The target is a phage protein from Lactobacillaceae.

Target sequence: MSDDELLLILKTNLGISSTTRDTYLKPLLKSTRDELVNQKGIPVDDVTSEMFLVDLTAFRYRNRGEGVMPRNLAYRLHNLMIHRQGEQSRAASTDGGGD

Starting nanobody, numbered sequentially along the chain: QVQLVESGGGLVQAGGSLRLSCAVSGRIDDTFSMGWFRQAPGKEREFVATILWLVDRALYADSVKGRFTISRDTAKNMVFLQMNSLKIEDTALYYCAVLGGYFFQRLESKDGYDYWGQGTQVTVSS

A model of the two together, with the target as the first chain:
Amino acid sequence: MSDDELLLILKTNLGISSTTRDTYLKPLLKSTRDELVNQKGIPVDDVTSEMFLVDLTAFRYRNRGEGVMPRNLAYRLHNLMIHRQGEQSRAASTDGGGD
Amino acid sequence: QVQLVESGGGLVQAGGSLRLSCAVSGRIDDTFSMGWFRQAPGKEREFVATILWLVDRALYADSVKGRFTISRDTAKNMVFLQMNSLKIEDTALYYCAVLGGYFFQRLESKDGYDYWGQGTQVTVSS
Repeated sequence: MSDDELLLILKTNLGISSTTRDTYLKPLLKSTRDELVNQKGIPVDDVTSEMFLVDLTAFRYRNRGEGVMPRNLAYRLHNLMIHRQGEQSRAASTDGGGD
Repeated sequence: QVQLVESGGGLVQAGGSLRLSCAVSGRIDDTFSMGWFRQAPGKEREFVATILWLVDRALYADSVKGRFTISRDTAKNMVFLQMNSLKIEDTALYYCAVLGGYFFQRLESKDGYDYWGQGTQVTVSS
């Protein structure tokens, strides 16, 4: 999804219909994406990972970037990291083995 | 009252195609996604496909990728499932479902979907 599409979904999750918060929400979404990609190894390139990005960003907005990640988000993050590691290992060890 | 009505099920030979439709009657405050789940006898209801309502993006179960295509008509409050290259294991009762304006929800989890249809039977014969 494009950044504008992700922002639309994020604002819908937050119940925001105006553009008043876009100058805060856009950088927050970007910094959250950068963390997932650069620190967690999650490329955020499919609907499952994009929805996690949105939900994590929404959590950070509601808690002003503070607070312990809720258990449901932590579980989803763990599963995304395991799934990506499995894909990376398969790609590195086999050349397009059928699924 | 909100009602989801599936149609388009039936008997089809393996390798054939069917197109399912789901119409929503009534008002849902916010639709986040609409999708399809299926249940074979003696098995749990499993995810098939869902489509985001605000943006035309879809998520598919691995077992149906490349064979099934979900689409939406937001003006008519309808979702469609084009099922091609049908296999015997696709035999199931197919449910339409709506995920409301909710977040922290996995799209492939049945537990997040607020509204369900009665289902339409798809039977694939050899």

All structures and binding outcomes here are computed predictions, not measurements.

## Trial 1: Gln105Tyr/Leu107Glu

What does Gln105Tyr/Leu107Glu do in the binder's CDR3 loop?

Result: It ranks worse than the start, which remains the working design. Originally, Gln105 grazes target Asp55 and Arg76, while Leu107 rests against target Met51. The variant has no reliable pose, but a charged glutamate plausibly makes a poor partner for greasy methionine.

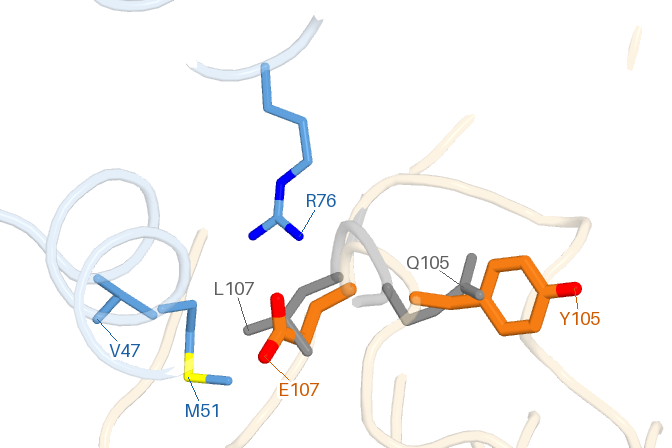
Gln105Tyr/Leu107Glu laid onto the earlier pose, with old side chains gray, new ones orange, and target Val47, Met51 and Arg76 blue. In every panel, a dashed line is a polar contact in that particular model; the text follows the consensus of the predictions, so the two can differ.

## Trial 2: Phe32Ala/Phe103Tyr

How does Phe32Ala/Phe103Tyr fare, removing a CDR1 ring and adding a CDR3 hydroxyl?

Result: The pair comes out behind in the prediction and is dropped. Phe32 had met target Ile9 and Met51, and Phe103 target Asn13. The new complex is too uncertain to show which mutation matters.

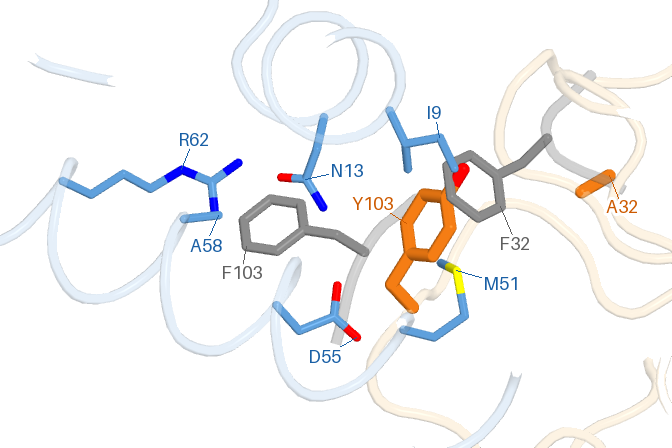
Phe32Ala/Phe103Tyr with target Ile9, Asn13, Met51, Asp55, Ala58 and Arg62.

## Trial 3: Asp30Asn/Leu99Arg

What happens when Asp30Asn/Leu99Arg removes a negative charge from CDR1 and adds a positive one to CDR3?

Result: This ranks better and becomes the working design. Neither position holds a steady contact before or after, although binder Phe32 now also reaches target Thr12. The shift in charge may help, but the contacts offer no clear explanation.

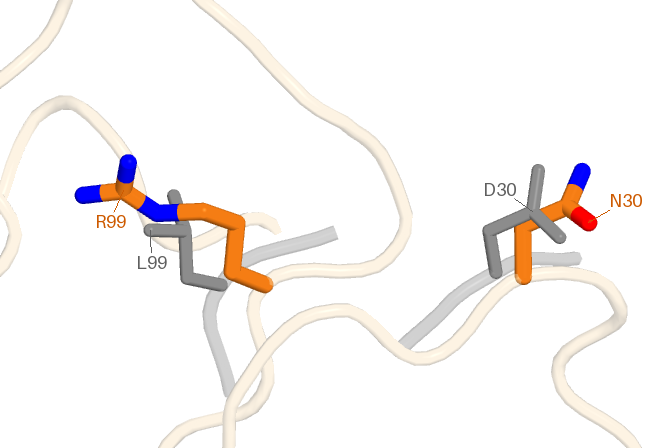
Asp30Asn/Leu99Arg, with no target residue close enough to draw.

## Trial 4: Phe32Gly/Arg106Gly

What if Phe32Gly/Arg106Gly strips a large side chain from both CDR1 and CDR3?

Result: The variant comes out ahead in the prediction, and both glycines stay. Position 32 gives up target Ile9, Thr12 and Met51, and position 106 now only brushes target Arg76, where it had packed. Binder Phe104 gains target Pro70 but loses its packing against Asp55 and a backbone hydrogen bond to Asn72.

Meanwhile, binder Arg99 forms a salt bridge with target Asp55, though close to the like charge of Arg76. Shedding bulk may let CDR3 settle differently, but neither mutation can take the credit alone.

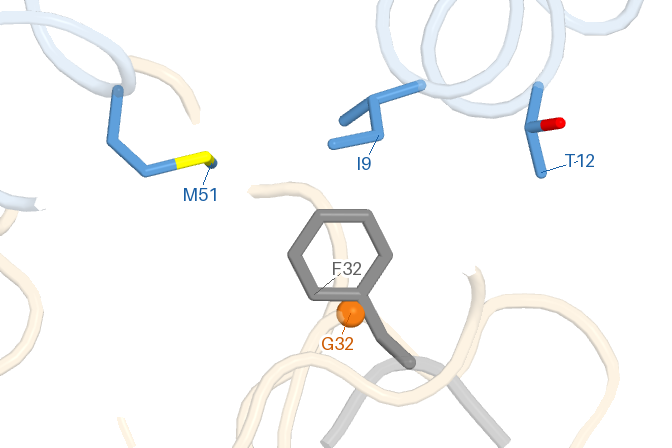
Phe32Gly with target Ile9, Thr12 and Met51.

## Trial 5: Gly101Val/Leu107Phe

How does CDR3 respond to the added hydrophobic bulk of Gly101Val/Leu107Phe?

Result: The design ranks far worse and is set aside. Gly101 had lightly touched target Asn13, and Leu107 had packed against target Met51. Either larger side chain could crowd the interface, though there is no dependable pose to check.

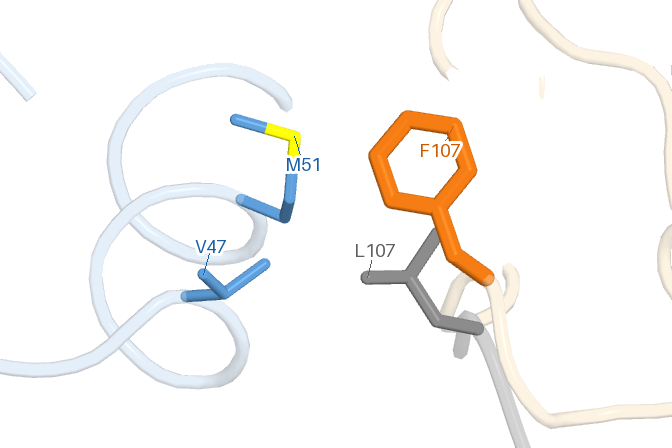
Leu107Phe with target Val47 and Met51.

## Trial 6: Phe103Ile

What comes of Phe103Ile, which trades a CDR3 ring for a smaller, branched side chain?

Result: It ranks better and joins the working design. By this stage, Phe103 lies against target Asp55, Ala58 and Arg62, with a backbone hydrogen bond to Arg76. Ile103 merely skims Asp55 and Arg76. Reduced contact does not explain the gain, though isoleucine may be easier for the loop to accommodate.

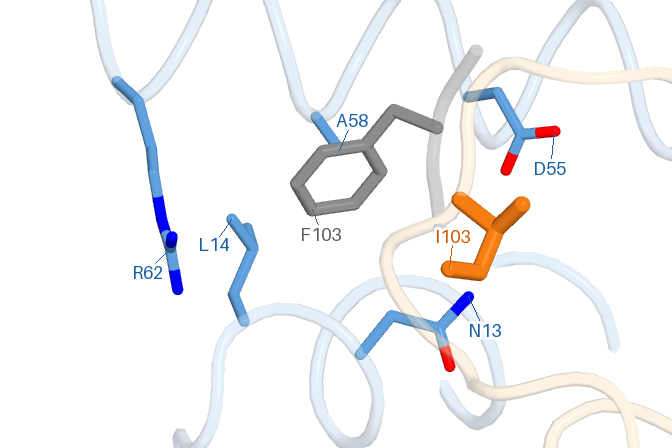
Phe103Ile with target Asn13, Leu14, Asp55, Ala58 and Arg62.

## Trial 7: Arg99His/Leu107Phe

Where does Arg99His/Leu107Phe, which puts two new rings in CDR3, leave the design?

Result: Far behind in the prediction, so neither mutation is kept. Arg99 had paired with target Asp55 and Leu107 with target Met51, but the variant cannot be placed reliably. Shorter, mostly neutral histidine would probably forfeit the salt bridge. Leu107Phe is also suspect, having featured in trial 5.

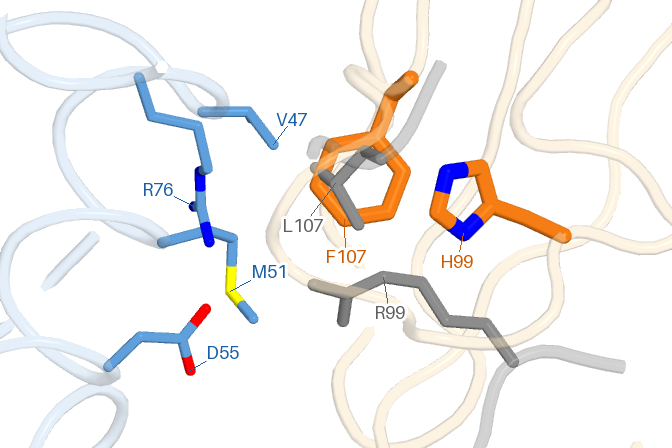
Arg99His/Leu107Phe with target Val47, Met51, Asp55 and Arg76.

## Trial 8: Tyr102Asp/Gly106Asn

What is the effect of two small polar side chains in CDR3, through Tyr102Asp/Gly106Asn?

Result: The pair ranks far worse and is discarded. Tyr102 had leaned on target Ala58 and Arg62, with Gly106 just reaching target Arg76. No trustworthy pose emerges. Aspartate could in principle pair with that Arg62, but losing the ring or the flexible glycine may cost more.

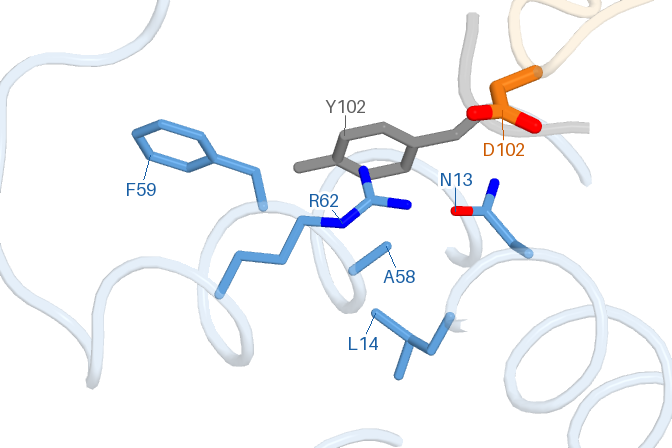
Tyr102Asp with target Asn13, Leu14, Ala58, Phe59 and Arg62.

## Trial 9: Gly106Phe

How does an aromatic ring fare in CDR3 with Gly106Phe?

Result: It comes out far behind in the prediction, and glycine stays. Gly106 had grazed target Arg76, whereas the ring finds no steady partner. Binder Tyr102 picks up target Thr12 and Asn13, but binder Arg99 loses its salt bridge to Asp55, and binder Leu52 leaves target Met1. The added bulk seems to rearrange the wider interface.

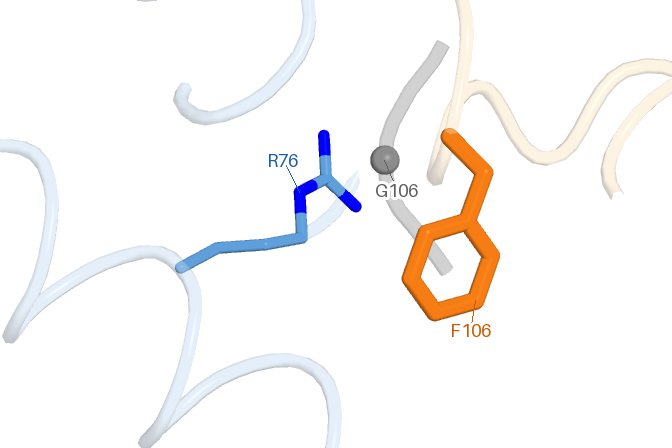
Gly106Phe with target Arg76.

## Trial 10: Leu52Pro

What does Leu52Pro do in CDR2?

Result: Proline ranks far worse, so leucine remains. Leu52 had covered a hydrophobic patch of target Met1, Val47 and Met51, and the variant's placement is uncertain. Proline has less reach and restricts the backbone, so it may spoil both packing and loop shape.

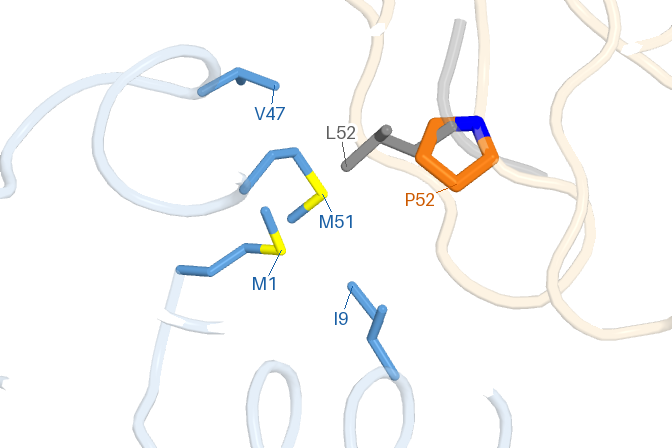
Leu52Pro with target Met1, Ile9, Val47 and Met51.

## Trial 11: Gly106Tyr

What about Gly106Tyr, which gives CDR3 a ring with a polar tip?

Result: The working design stands, with this variant far behind in the prediction. Glycine's light touch on target Arg76 gives way to an unresolved pose. Tyrosine can stack on arginine, but the results for both rings suggest that this position needs smallness or backbone freedom.

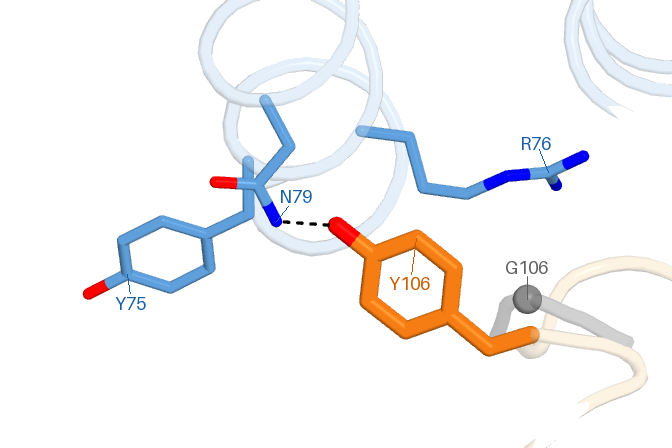
Gly106Tyr with target Tyr75, Arg76 and Asn79.

## Trial 12: Leu54Asn

What changes when Leu54Asn makes a CDR2 side chain polar?

Result: The mutation ranks worse and is not kept. Leu54 had nestled against target Ile9 and Thr12, while Asn54 meets target Leu8 and hydrogen bonds to Thr12. The new bond apparently fails to repay the lost hydrophobic packing, perhaps because asparagine must shed water to form it.

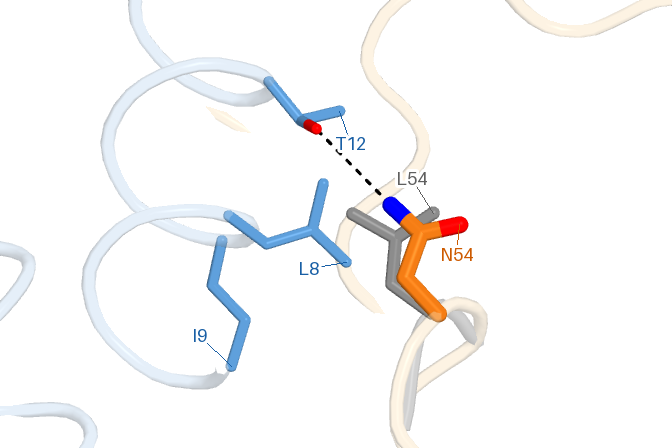
Leu54Asn with target Leu8, Ile9 and Thr12.

## Trial 13: Gly101Thr

How does Gly101Thr, adding a small branched side chain to CDR3, compare?

Result: Threonine comes out ahead in the prediction and is carried forward. Glycine's backbone hydrogen bond to target Asn13 is replaced by packing against that residue, which may give a snugger fit. Valine is similar in size, hinting that trial 5 suffered from Leu107Phe or from valine's lack of a hydroxyl.

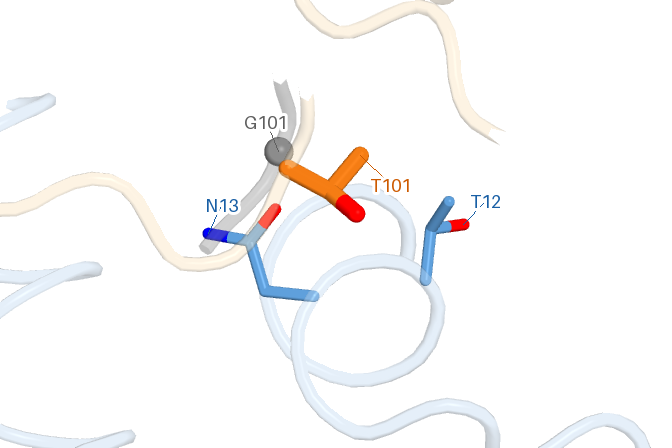
Gly101Thr with target Thr12 and Asn13.

## Trial 14: Leu52Val/Arg57Tyr

What follows when Leu52Val/Arg57Tyr shortens one CDR2 side chain and neutralizes another?

Result: The combination ranks far worse and is dropped. Leu52 had touched target Met1 and Met51, while Arg57 lay along target Met1 and Val47 and formed a salt bridge with Glu50. The new pose is unreliable, but valine's shorter reach and tyrosine's missing charge are both plausible causes.

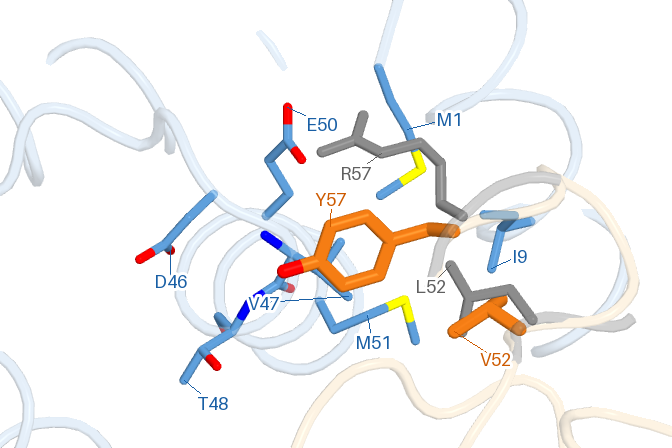
Leu52Val/Arg57Tyr laid onto the earlier pose, with target Met1, Ile9, Asp46, Val47, Thr48, Glu50 and Met51.

## Trial 15: Phe104Asn

What if Phe104Asn swaps a CDR3 ring for an amide?

Result: It lands far behind in the prediction, so phenylalanine stays. Phe104 sits against target Phe59, Pro70 and Leu73, with a backbone hydrogen bond to Arg76. Asn104 only grazes Pro70, Asn72, Leu73 and Arg76. Binder Gln105 gains a backbone hydrogen bond to Arg76, but binder Tyr102 loses target Ala58. This patch appears to need a large nonpolar partner.

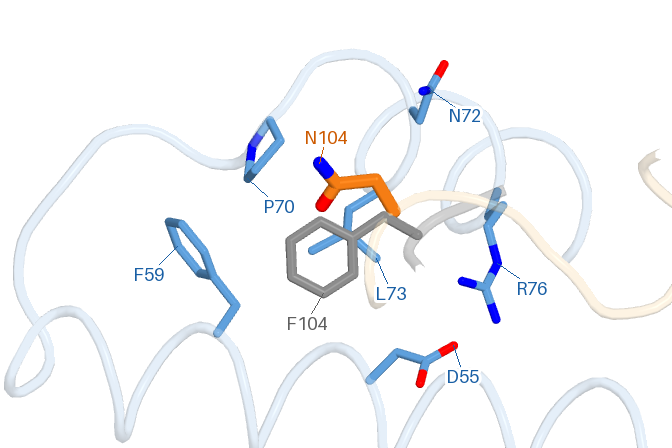
Phe104Asn with target Asp55, Phe59, Pro70, Asn72, Leu73 and Arg76.

## Trial 16: Tyr102Phe

What does removing a CDR3 hydroxyl through Tyr102Phe do?

Result: The variant ranks worse, and tyrosine is retained. Phe102 keeps tyrosine's contacts with target Ala58 and Arg62 and adds Asn13, so the contacts do not explain the drop. The hydroxyl may simply suit these partly polar surroundings.

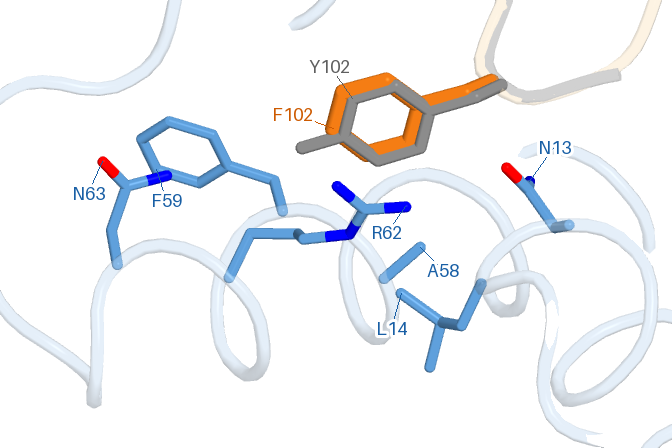
Tyr102Phe with target Asn13, Leu14, Ala58, Phe59, Arg62 and Asn63.

## What this target wants

The best design, reached in trial 13, carries Asp30Asn/Phe32Gly/Leu99Arg/Gly101Thr/Phe103Ile/Arg106Gly. It ranks far better than the start, and its interface is predicted with confidence.

Final sequence: QVQLVESGGGLVQAGGSLRLSCAVSGRIDNTGSMGWFRQAPGKEREFVATILWLVDRALYADSVKGRFTISRDTAKNMVFLQMNSLKIEDTALYYCAVRGTYIFQGLESKDGYDYWGQGTQVTVSS

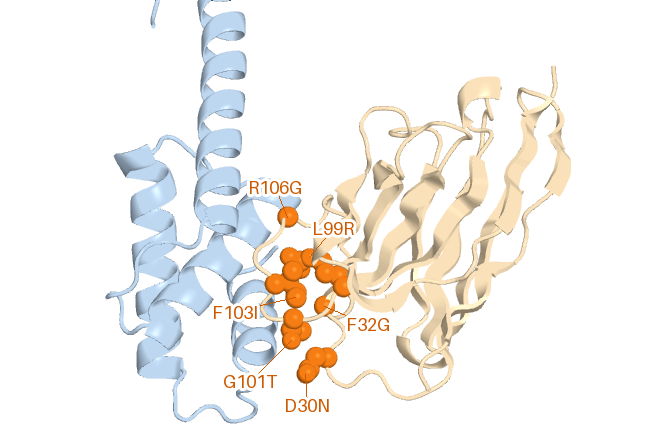
The final complex, with the target pale blue, the binder pale orange, and side chains that differ from the start as orange spheres.

The predictions favor hydrophobic side chains against this largely helical site. In CDR2, Leu52 covers target Met1 and Met51, and Leu54 and Val55 gather around target Ile9. In CDR3, Phe104 meets target Phe59, Pro70 and Leu73, while Leu107 rests on Met51.

Around that core, the favored design pairs binder Arg57 and Arg99 with target Glu50 and Asp55 respectively, although neither arginine is tested alone. Single mutations support threonine at binder position 101, tyrosine at 102, isoleucine at 103 and glycine at 106.

The predictions argue against rings at binder position 106, proline at 52, and asparagine at 54 or 104, even where it brings a new hydrogen bond. Replacing Leu107 with glutamate or phenylalanine also looks risky, though that evidence comes only from paired mutations.